The target is a DUF3892 domain-containing protein from Enterobacteriaceae; the sequence shown may be one domain of it.

Target sequence: MSTYYVYAVHYDSTHSHIEQLKVAQNGCSFIYWSRQEVVNRIYRRTDEFITAVATGNGNYERGALVIIDPVDGIYYLKTVADWTTRDNLGSLPEY

The binder is an antibody Fv, made of a heavy and a light variable domain.

Starting heavy and light chains: VH: EVQLQQSGPELVKPGASVKMSCKASGYTFTDFYMHWVKQKPGQGLEWIGYIDPEDGSTKYNEKFKGKATLTSDKSSSTAYMELSSLTSEDSAVYYCARGTLFDYWGQGTLVTVSA VL: DIVMTQSPATLSVTPGDRVSLSCRASQSVDFWLHWYRQKSHESPRLLIKYPSLLNSGIPSRFSGSGSGSDFTLSINSVEPEDVGVYYCQNDDPDLTTFGSGTKLEIK

Computed backbone of the complex, before any changes:
Amino acid sequence: MSTYYVYAVHYDSTHSHIEQLKVAQNGCSFIYWSRQEVVNRIYRRTDEFITAVATGNGNYERGALVIIDPVDGIYYLKTVADWTTRDNLGSLPEY
Amino acid sequence: EVQLQQSGPELVKPGASVKMSCKASGYTFTDFYMHWVKQKPGQGLEWIGYIDPEDGSTKYNEKFKGKATLTSDKSSSTAYMELSSLTSEDSAVYYCARGTLFDYWGQGTLVTVSA
Amino acid sequence: DIVMTQSPATLSVTPGDRVSLSCRASQSVDFWLHWYRQKSHESPRLLIKYPSLLNSGIPSRFSGSGSGSDFTLSINSVEPEDVGVYYCQNDDPDLTTFGSGTKLEIK
Repeated sequence: MSTYYVYAVHYDSTHSHIEQLKVAQNGCSFIYWSRQEVVNRIYRRTDEFITAVATGNGNYERGALVIIDPVDGIYYLKTVADWTTRDNLGSLPEY
Repeated sequence: EVQLQQSGPELVKPGASVKMSCKASGYTFTDFYMHWVKQKPGQGLEWIGYIDPEDGSTKYNEKFKGKATLTSDKSSSTAYMELSSLTSEDSAVYYCARGTLFDYWGQGTLVTVSA
Repeated sequence: DIVMTQSPATLSVTPGDRVSLSCRASQSVDFWLHWYRQKSHESPRLLIKYPSLLNSGIPSRFSGSGSGSDFTLSINSVEPEDVGVYYCQNDDPDLTTFGSGTKLEIK
């Protein structure tokens, strides 16, 4: 099981769903994965995803675990502490 | 609205095979795994396995390897389960359920294996 | 292999009673635990996603709690339509398992 940190998200044109996530393993280059790629990796338990919380001065600390939640025919990505019906990975930056 | 419509009841003889269907509508079929669950009369739920409709890959509970075969057809949004070499222990209701969180279930297909 | 043990096996109650249904895993399932209710001659219905997230359309009298290996489903004030068998489920892509079930009956 590999740990990836989520640094930012990209929403679709209507800002309705996360379309892409900016992620990296600790000390590694950024990877841009689709929502569905991240969903598949979480479900198969090959990887875990944790939000990266900016602390200022270019530093980050461990945030919350990302989970999948199927609602009304689609998968949403959310944090364990964030029990809404929408994609909501806290206050991650958008790109 | 998400719906899973299963095929009708089957009365079959020991040693035969049966293939049942689960037609999905109201969502993107290839985005969700399709799971199958067995329930003998008056008993609990037993997981059989799943299929990923996107690439056809499957995972089986070891108890059902060689008994159940899962397939799907993207063009008709339909998942299938075939049960082989039927015995009275296979008499049950069989459900399809959309994974990961089994948020939608079919109505069940009753299989009765009778000499 | 994870065994999901539910207790009690049968619970007979009067409408308005507060009830709690227990689900214990033989080893930690973290938060990958869901709850279903099956009414007589019907398909199971997802009640609670993960330990505590109510599924859409489920009345607020239902709640869930727990983590790791000990989980509880609670009904604050039982209504006649709550009759059925309640199952917990360990959501595992390699071997998903259901609990033994708790049958809820009205006296």

Residues are numbered sequentially along each chain. The structures and outcomes below were all computed by a prediction model, not measured, and real binding may differ.

The site combines target helix residues Tyr43 and Arg44, the loop residue Arg45, and a strand running from Ile67 to Pro70, with Tyr75, Leu65 and Trp83 nearby. In the starting model, the heavy chain covered Tyr43, Arg44, Pro70 and Tyr75, while the light chain covered Arg45, Leu65, Ile67, Asp69 and Trp83. Each candidate below was built on the running best, which at first was the starting design.

## Light Tyr50Asn

Light Tyr50, in CDR-L2, rested against target Ile67 and Trp83, and its side chain hydrogen-bonded to the backbone of Ile68. The mutation put a smaller, non-aromatic amide there.

Predicted affinity fell sharply, and the running best stood. The model gave no reliable placement for Asn50. A likely reason is the loss of the aromatic ring that had covered Ile67 and Trp83.

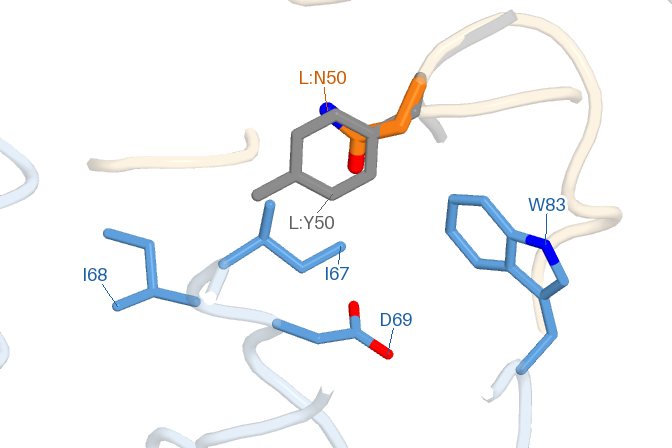
Light Tyr50Asn laid onto the earlier pose, with the old side chain in gray, the new one in orange, and target Ile67, Ile68, Asp69 and Trp83 in blue. Only one of the repeated predictions is pictured each time, with dashes for its possible hydrogen bonds; the discussion ignores those that don't recur across predictions.

## Heavy Tyr27Gly and Phe32Ile, light Leu53Gly

Heavy Tyr27 had no steady target contact. Heavy Phe32, also in CDR-H1, lay against target Tyr75, and light Leu53, in CDR-L2, against Trp83. Two of the three mutations removed a side chain; the other exchanged an aromatic for an aliphatic one.

Predicted affinity was essentially unchanged, so the running best was kept. Ile32 still touched Tyr75, but Gly53 lost Trp83, and heavy Gly99 lost its backbone hydrogen bond to Tyr75. The contacts do not show why these losses cost so little.

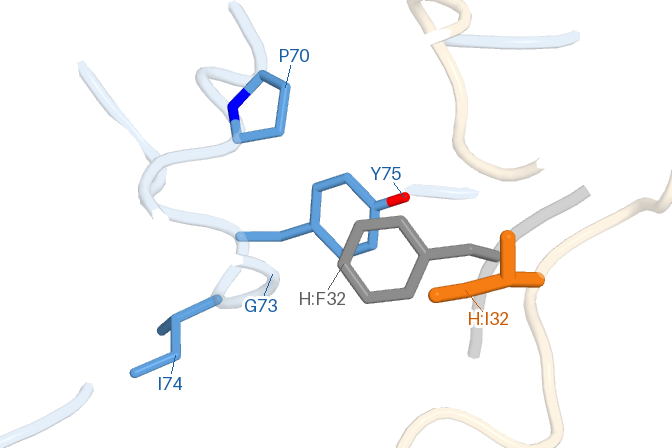
Heavy Phe32Ile, with target Pro70, Gly73, Ile74 and Tyr75.

## Heavy Asp103Trp, light Pro93Gln

Heavy Asp103, in CDR-H3, sat against target Pro70, and light Pro93, in CDR-L3, against Arg45. The candidate placed a large aromatic at the first position and a flexible polar chain at the second.

A large drop in predicted affinity followed, and neither mutation was carried forward. No dependable pose emerged for either new residue. With both changed at once, the loss could not be assigned.

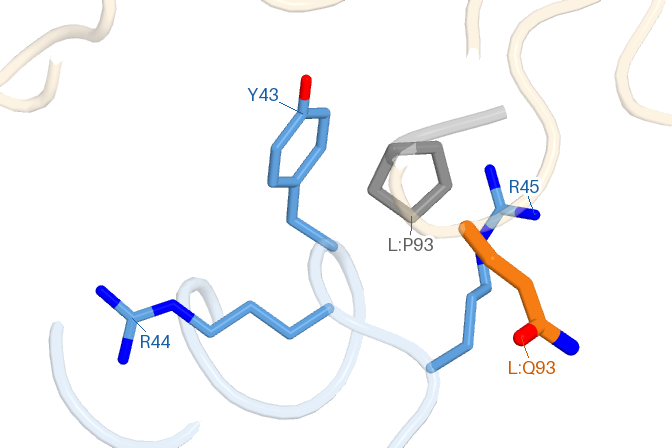
Light Pro93Gln laid onto the earlier pose, with target Tyr43, Arg44 and Arg45.

## Heavy Leu101Tyr

Heavy Leu101, in CDR-H3, made a nonpolar contact with target Pro70. The mutation substituted a larger aromatic carrying a hydroxyl group.

Predicted affinity fell steeply, leaving the running best in place. The position of Tyr101 could not be modelled with confidence. Its added polarity may have suited the surface around Pro70 poorly, though this is only an inference.

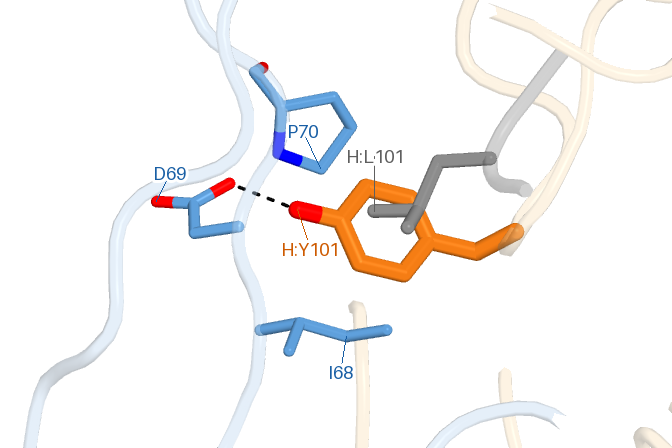
Heavy Leu101Tyr, with target Ile68, Asp69 and Pro70.

## Heavy Gly99Ala, light Phe31Tyr and Pro93Asn

Heavy Gly99 made a backbone hydrogen bond to target Tyr75. Light Phe31, in CDR-L1, covered Leu65 and Ile67, and light Pro93 touched Arg45. The mutations added a methyl group, a hydroxyl group and a polar amide, respectively.

There was no real change in predicted affinity, and the running best remained. Ala99 only grazed Tyr43 and Tyr75, Tyr31 moved to Val80, and Asn93 kept Arg45. Hydrogen bonds from heavy Tyr33 to Arg44 and from the Thr100 backbone to Tyr75 also disappeared. The contacts alone do not explain the even result.

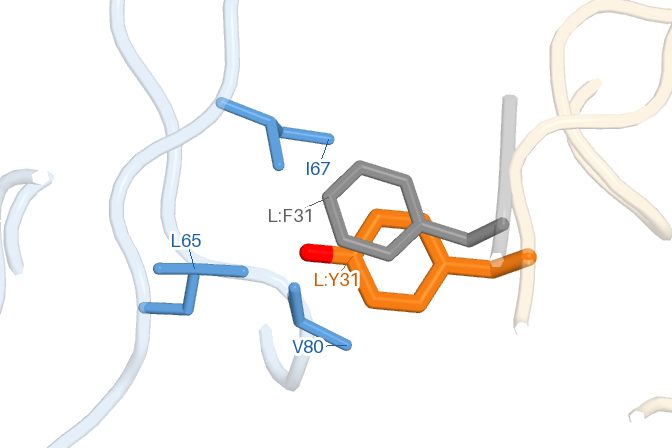
Light Phe31Tyr, with target Leu65, Ile67 and Val80.

## Light Leu53Val

Light Leu53 again lay against target Trp83. This time the mutation was to valine, a slightly shorter aliphatic residue, with nothing else altered.

Predicted affinity dropped a long way, and Leu53 was retained. The model could not settle on a convincing pose. The size of the fall is hard to explain, since glycine at this position had been tolerated in a combined candidate.

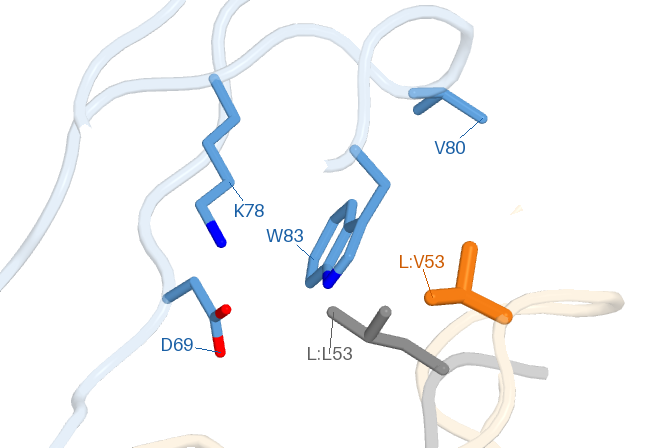
Light Leu53Val, with target Asp69, Lys78, Val80 and Trp83.

## Light Asp91Asn and Asp92Lys

Light Asp91 made a backbone hydrogen bond to target Arg45, and neighboring Asp92 made only slight contact with the same residue. The mutations neutralized one acid and replaced the other with a base.

The computed result was much weaker affinity, and the running best did not change. Neither new residue was placed reliably. Removing negative charge and adding positive charge near Arg45 probably hurt, but the two effects cannot be separated.

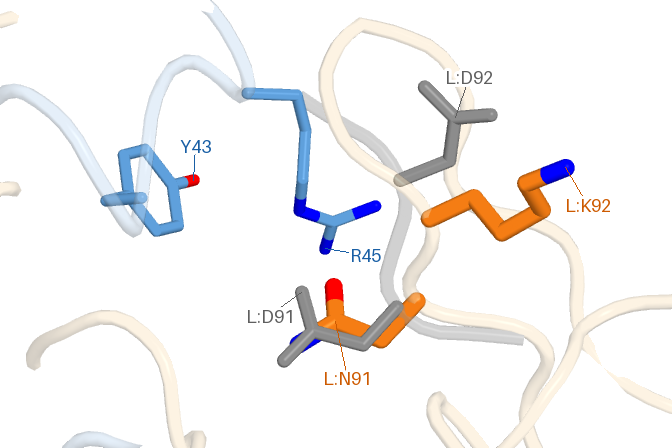
Light Asp91Asn and Asp92Lys laid onto the earlier pose, with target Tyr43 and Arg45.

## Heavy Asp103Trp

Heavy Asp103, next to target Pro70, was mutated to tryptophan, now without any accompanying change.

Predicted affinity fell plainly, though less steeply than when light Pro93Gln was also present. Asp103 stayed. With no trustworthy pose for Trp103, its contacts cannot be compared, but its bulk may have been hard to accommodate.

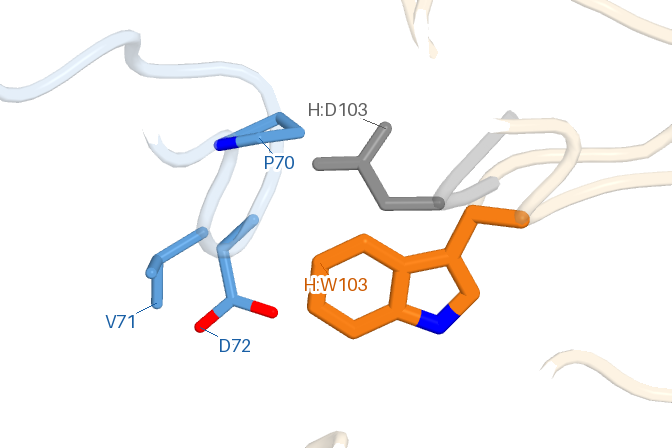
Heavy Asp103Trp, with target Pro70, Val71 and Asp72.

## Light Asp92Tyr and Pro93Glu

In CDR-L3, light Asp92 brushed target Arg45 while Pro93 made firmer contact with it. The candidate moved the negative charge one position along, with an aromatic residue at 92 and an acid at 93.

Predicted affinity declined heavily, and both original residues were kept. The new side chains had no dependable placement. Glu93 carried a charge opposite to that of Arg45, so charge pairing alone was evidently not enough to sustain the prediction.

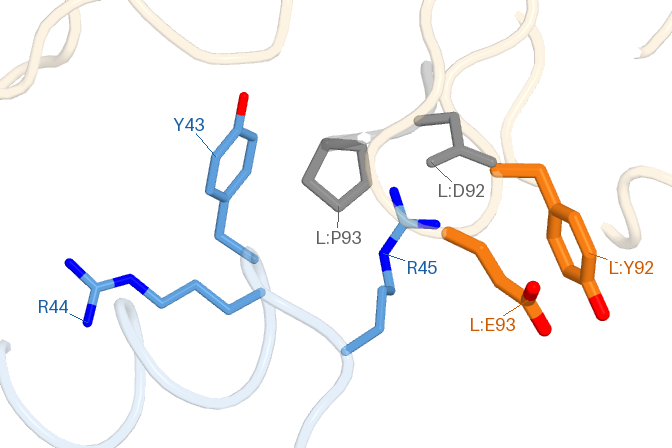
Light Asp92Tyr and Pro93Glu laid onto the earlier pose, with target Tyr43, Arg44 and Arg45.

## Heavy Tyr33Arg, light Tyr50Leu

Heavy Tyr33, in CDR-H1, lay against target Tyr43 and hydrogen-bonded to Arg44. Light Tyr50 covered Ile67 and Trp83 and bonded to the backbone of Ile68. One mutation introduced a positive charge; the other kept a nonpolar side chain but removed the ring and hydroxyl.

Affinity was predicted to fall far, so the running best stood. No confident model showed where either residue went. Arg33 may have been repelled by Arg44, and Leu50 could no longer make the side-chain hydrogen bond, but their shares are unknown.

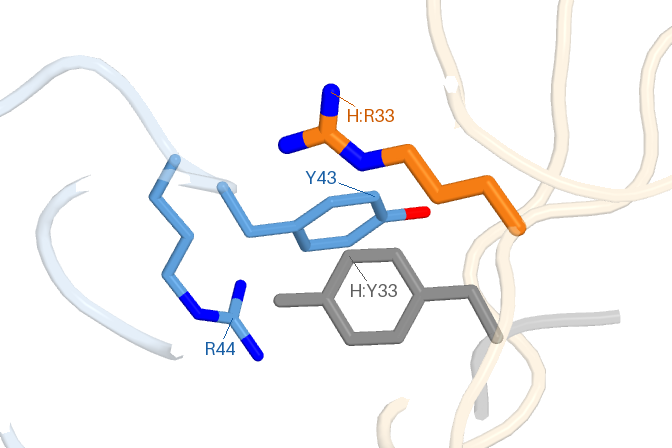
Heavy Tyr33Arg, with target Tyr43 and Arg44.

## Heavy Phe32Trp, light Asp91Gln and Pro93Asp

Heavy Phe32 touched target Tyr75. On the light chain, Asp91 made its backbone hydrogen bond to Arg45, which Pro93 also contacted. The mutations enlarged the aromatic, neutralized Asp91 and put an acid at 93.

Once more predicted affinity fell sharply, and none of the three was carried forward. The model offered no reliable interface. The contacts give no way to divide the loss among the mutations.

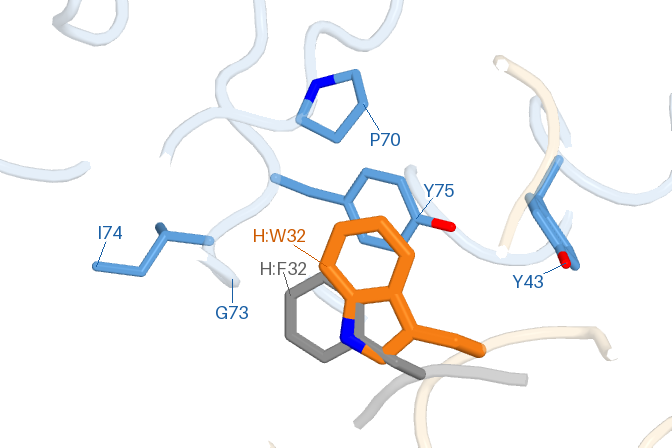
Heavy Phe32Trp, with target Tyr43, Pro70, Gly73, Ile74 and Tyr75.

## Heavy Phe32Glu and Leu101Phe

Heavy Phe32 touched target Tyr75, and heavy Leu101 touched Pro70. The mutations exchanged an aromatic for an acid in CDR-H1 and an aliphatic for an aromatic in CDR-H3.

Predicted affinity rose greatly, and both mutations passed into the new running best. Glu32 hydrogen-bonded to and touched both Tyr43 and Tyr75, while Phe101 reached Ile68, Pro70 and Tyr75. Light Phe31 also gained Val80, although the backbone bonds from heavy Gly99 and Thr100 to Tyr75 were lost. An acid can bond to tyrosine hydroxyls, which may have helped, but the two mutations were not separated.

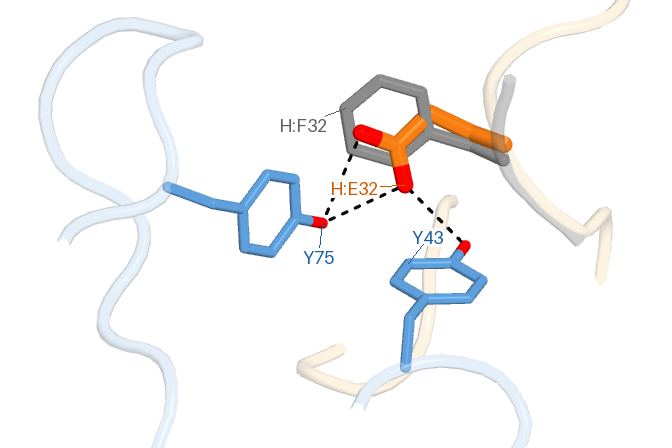
Heavy Phe32Glu, with the old binder laid onto the new pose, beside target Tyr43 and Tyr75.

## Heavy Tyr33Pro, light Tyr50Phe and Asp92Asn

In the new running best, heavy Tyr33 made a backbone hydrogen bond to target Tyr43 and touched Tyr43 and Arg44. Light Tyr50 covered Ile67 and bonded to the backbone of Ile68, and light Asp92 grazed Arg45. The mutations brought in a rigid proline, removed a hydroxyl and neutralized an acid.

Predicted affinity fell by a wide margin, and the running best was unchanged. No new contacts could be assigned. Phe50 kept the ring but not the hydroxyl, so the lost hydrogen bond may have contributed, alongside the other changes.

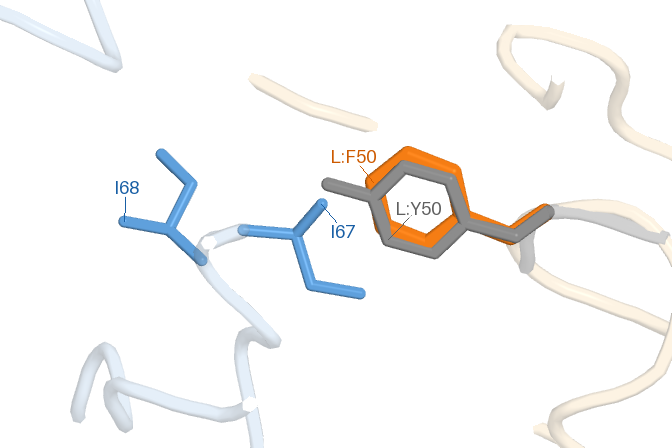
Light Tyr50Phe laid onto the earlier pose, with target Ile67 and Ile68.

## Heavy Glu32Tyr and Phe101Glu, light Ser56Tyr

Heavy Glu32 bonded to target Tyr43 and Tyr75, and heavy Phe101 covered Ile68, Pro70 and Tyr75. Light Ser56, in CDR-L2, lightly touched Val71 and Asp72. The candidate removed the acid at 32, placed one at 101 and enlarged residue 56.

The model predicted a severe loss of affinity, and all three original residues remained. It gave no usable pose. A charged Glu101 was probably a poor match for the nonpolar surface at Ile68 and Pro70, though the other mutations may have contributed.

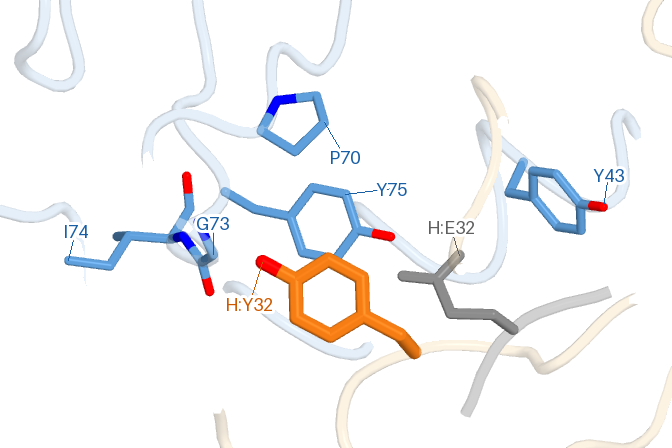
Heavy Glu32Tyr, with target Tyr43, Pro70, Gly73, Ile74 and Tyr75.

## Heavy Gly99Val, light Lys49Asn and Tyr50Glu

Heavy Gly99 skimmed target Tyr43. Light Lys49, a framework residue, formed a salt bridge with Asp69, touched Pro70 and bonded to its backbone. Light Tyr50 covered Ile67 and bonded to the backbone of Ile68. The mutations added bulk at 99, removed a positive charge at 49 and added a negative one at 50.

Predicted affinity fell drastically, and the candidate was set aside. The new residues could not be placed. Losing the charge opposite Asp69, while adding an acid nearby, is a plausible part of the cause.

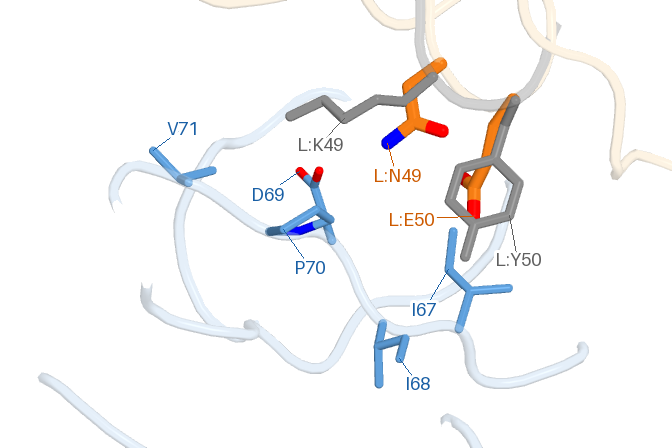
Light Lys49Asn and Tyr50Glu laid onto the earlier pose, with target Ile67, Ile68, Asp69, Pro70 and Val71.

## Light Phe31Ile

Light Phe31 covered target Leu65, Ile67 and Val80. The mutation kept the position nonpolar but replaced the ring with a smaller, branched side chain.

Predicted affinity rose, and Ile31 joined Glu32 and Phe101 in the running best. Ile31 met the same three residues, only more lightly. Its aliphatic character suits them, yet the contacts do not explain why it outranked phenylalanine.

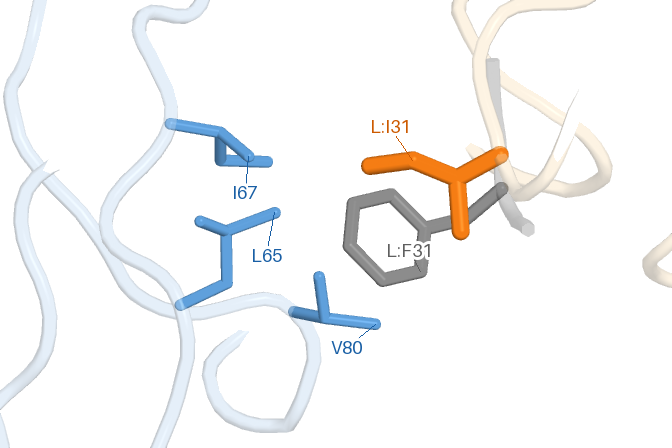
Light Phe31Ile, with target Leu65, Ile67 and Val80.

## Heavy Thr100Phe, light Trp32Tyr

Heavy Thr100, in CDR-H3, touched target Tyr43, and light Trp32, in CDR-L1, touched Arg45. The first mutation introduced a large aromatic, and the second exchanged one aromatic for another.

Predicted affinity fell far, and the running best held. Phe100 reached Tyr43, Arg45, Ile68 and Tyr75, while Tyr32 touched Arg45 and Leu65, and Ile31 held Leu65 more firmly. In exchange, heavy Phe101 lost Ile68 and Tyr75, and light Lys49 lost its bond to the Pro70 backbone. Two bulky neighbors, Phe100 and Phe101, may have competed for space, but Trp32Tyr could equally have been responsible.

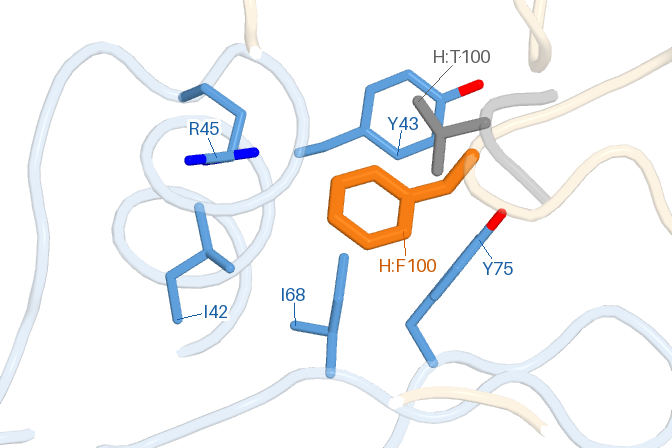
Heavy Thr100Phe, with target Ile42, Tyr43, Arg45, Ile68 and Tyr75.

## Heavy Thr100Phe and Phe101Leu, light Thr96Trp

Heavy Thr100 touched target Tyr43, heavy Phe101 covered Ile68, Pro70 and Tyr75, and light Thr96, in CDR-L3, had no steady contact. The mutations placed an aromatic at heavy 100, restored the starting leucine at 101 and added a large aromatic at light 96.

Predicted affinity rose, and all three mutations were carried forward. Phe100 covered Ile42, Tyr43, Arg45, Ile68 and Tyr75, with backbone hydrogen bonds to Arg45 and Tyr75. Leu101 kept Pro70, and Trp96 just met Arg45. Light Asp91 and Asp94 gained contact with Arg45 as Pro93 lost it, and Trp32 shifted from Arg45 to Leu65. The smaller Leu101 may have made room for Phe100, although Trp96 also changed.

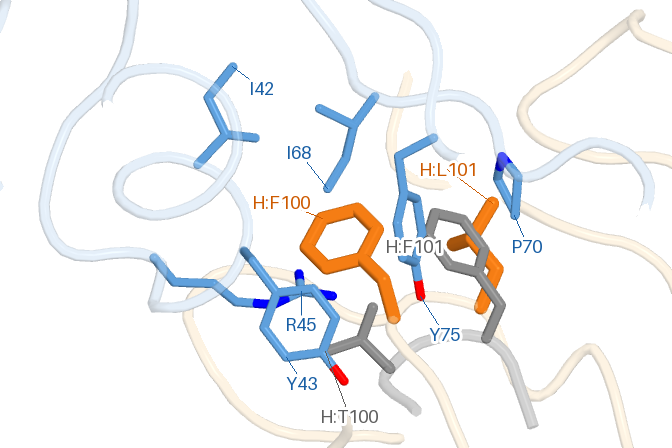
Heavy Thr100Phe and Phe101Leu, with target Ile42, Tyr43, Arg45, Ile68, Pro70 and Tyr75.

## The overall best

This last candidate was the overall best, with predicted affinity far above that of the start. It differed from the starting design by heavy Phe32Glu and Thr100Phe and light Phe31Ile and Thr96Trp.

Final heavy and light chains: VH: EVQLQQSGPELVKPGASVKMSCKASGYTFTDEYMHWVKQKPGQGLEWIGYIDPEDGSTKYNEKFKGKATLTSDKSSSTAYMELSSLTSEDSAVYYCARGFLFDYWGQGTLVTVSA VL: DIVMTQSPATLSVTPGDRVSLSCRASQSVDIWLHWYRQKSHESPRLLIKYPSLLNSGIPSRFSGSGSGSDFTLSINSVEPEDVGVYYCQNDDPDLWTFGSGTKLEIK

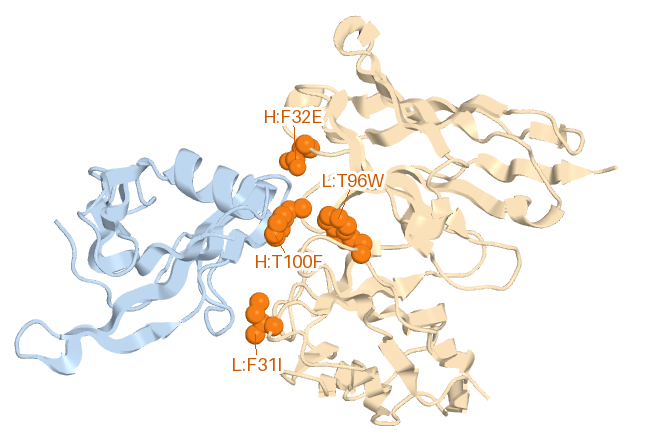
The whole final complex, with the target in pale blue, the binder in pale orange, and the side chains that differ from the start as orange spheres.

## What this target wants from a binder

On the heavy chain, the predictions favor an acid at 32, facing target Tyr43 and Tyr75, though it arrived together with Phe101. They favor a large aromatic at 100, provided its neighbors suit it: Phe100 appeared in one falling and one rising candidate. Position 101 should be nonpolar, to meet Pro70. Leucine and phenylalanine both appeared in running bests, whereas tyrosine alone failed. Asp103 is better kept than replaced by tryptophan. Tyr33 also looks worth keeping, and residue 99 small, though the evidence there comes only from combined mutations.

On the light chain, Tyr50 is the clearest requirement, pairing a ring over Ile67 with a side-chain hydrogen bond to the Ile68 backbone. Asparagine failed alone, and leucine, phenylalanine and glutamate failed in company. A compact aliphatic is favored at 31, near Leu65 and Val80. Leu53 is the safer choice beside Trp83, although glycine was once tolerated. Lys49 complements Asp69, and Asp91 complements Arg45; every candidate that neutralized either one fell, always with other changes present.

The predictions advise against positive charge near Arg44 and Arg45, against acids or added polarity facing Ile68 and Pro70, and against assuming that more contacts mean tighter binding.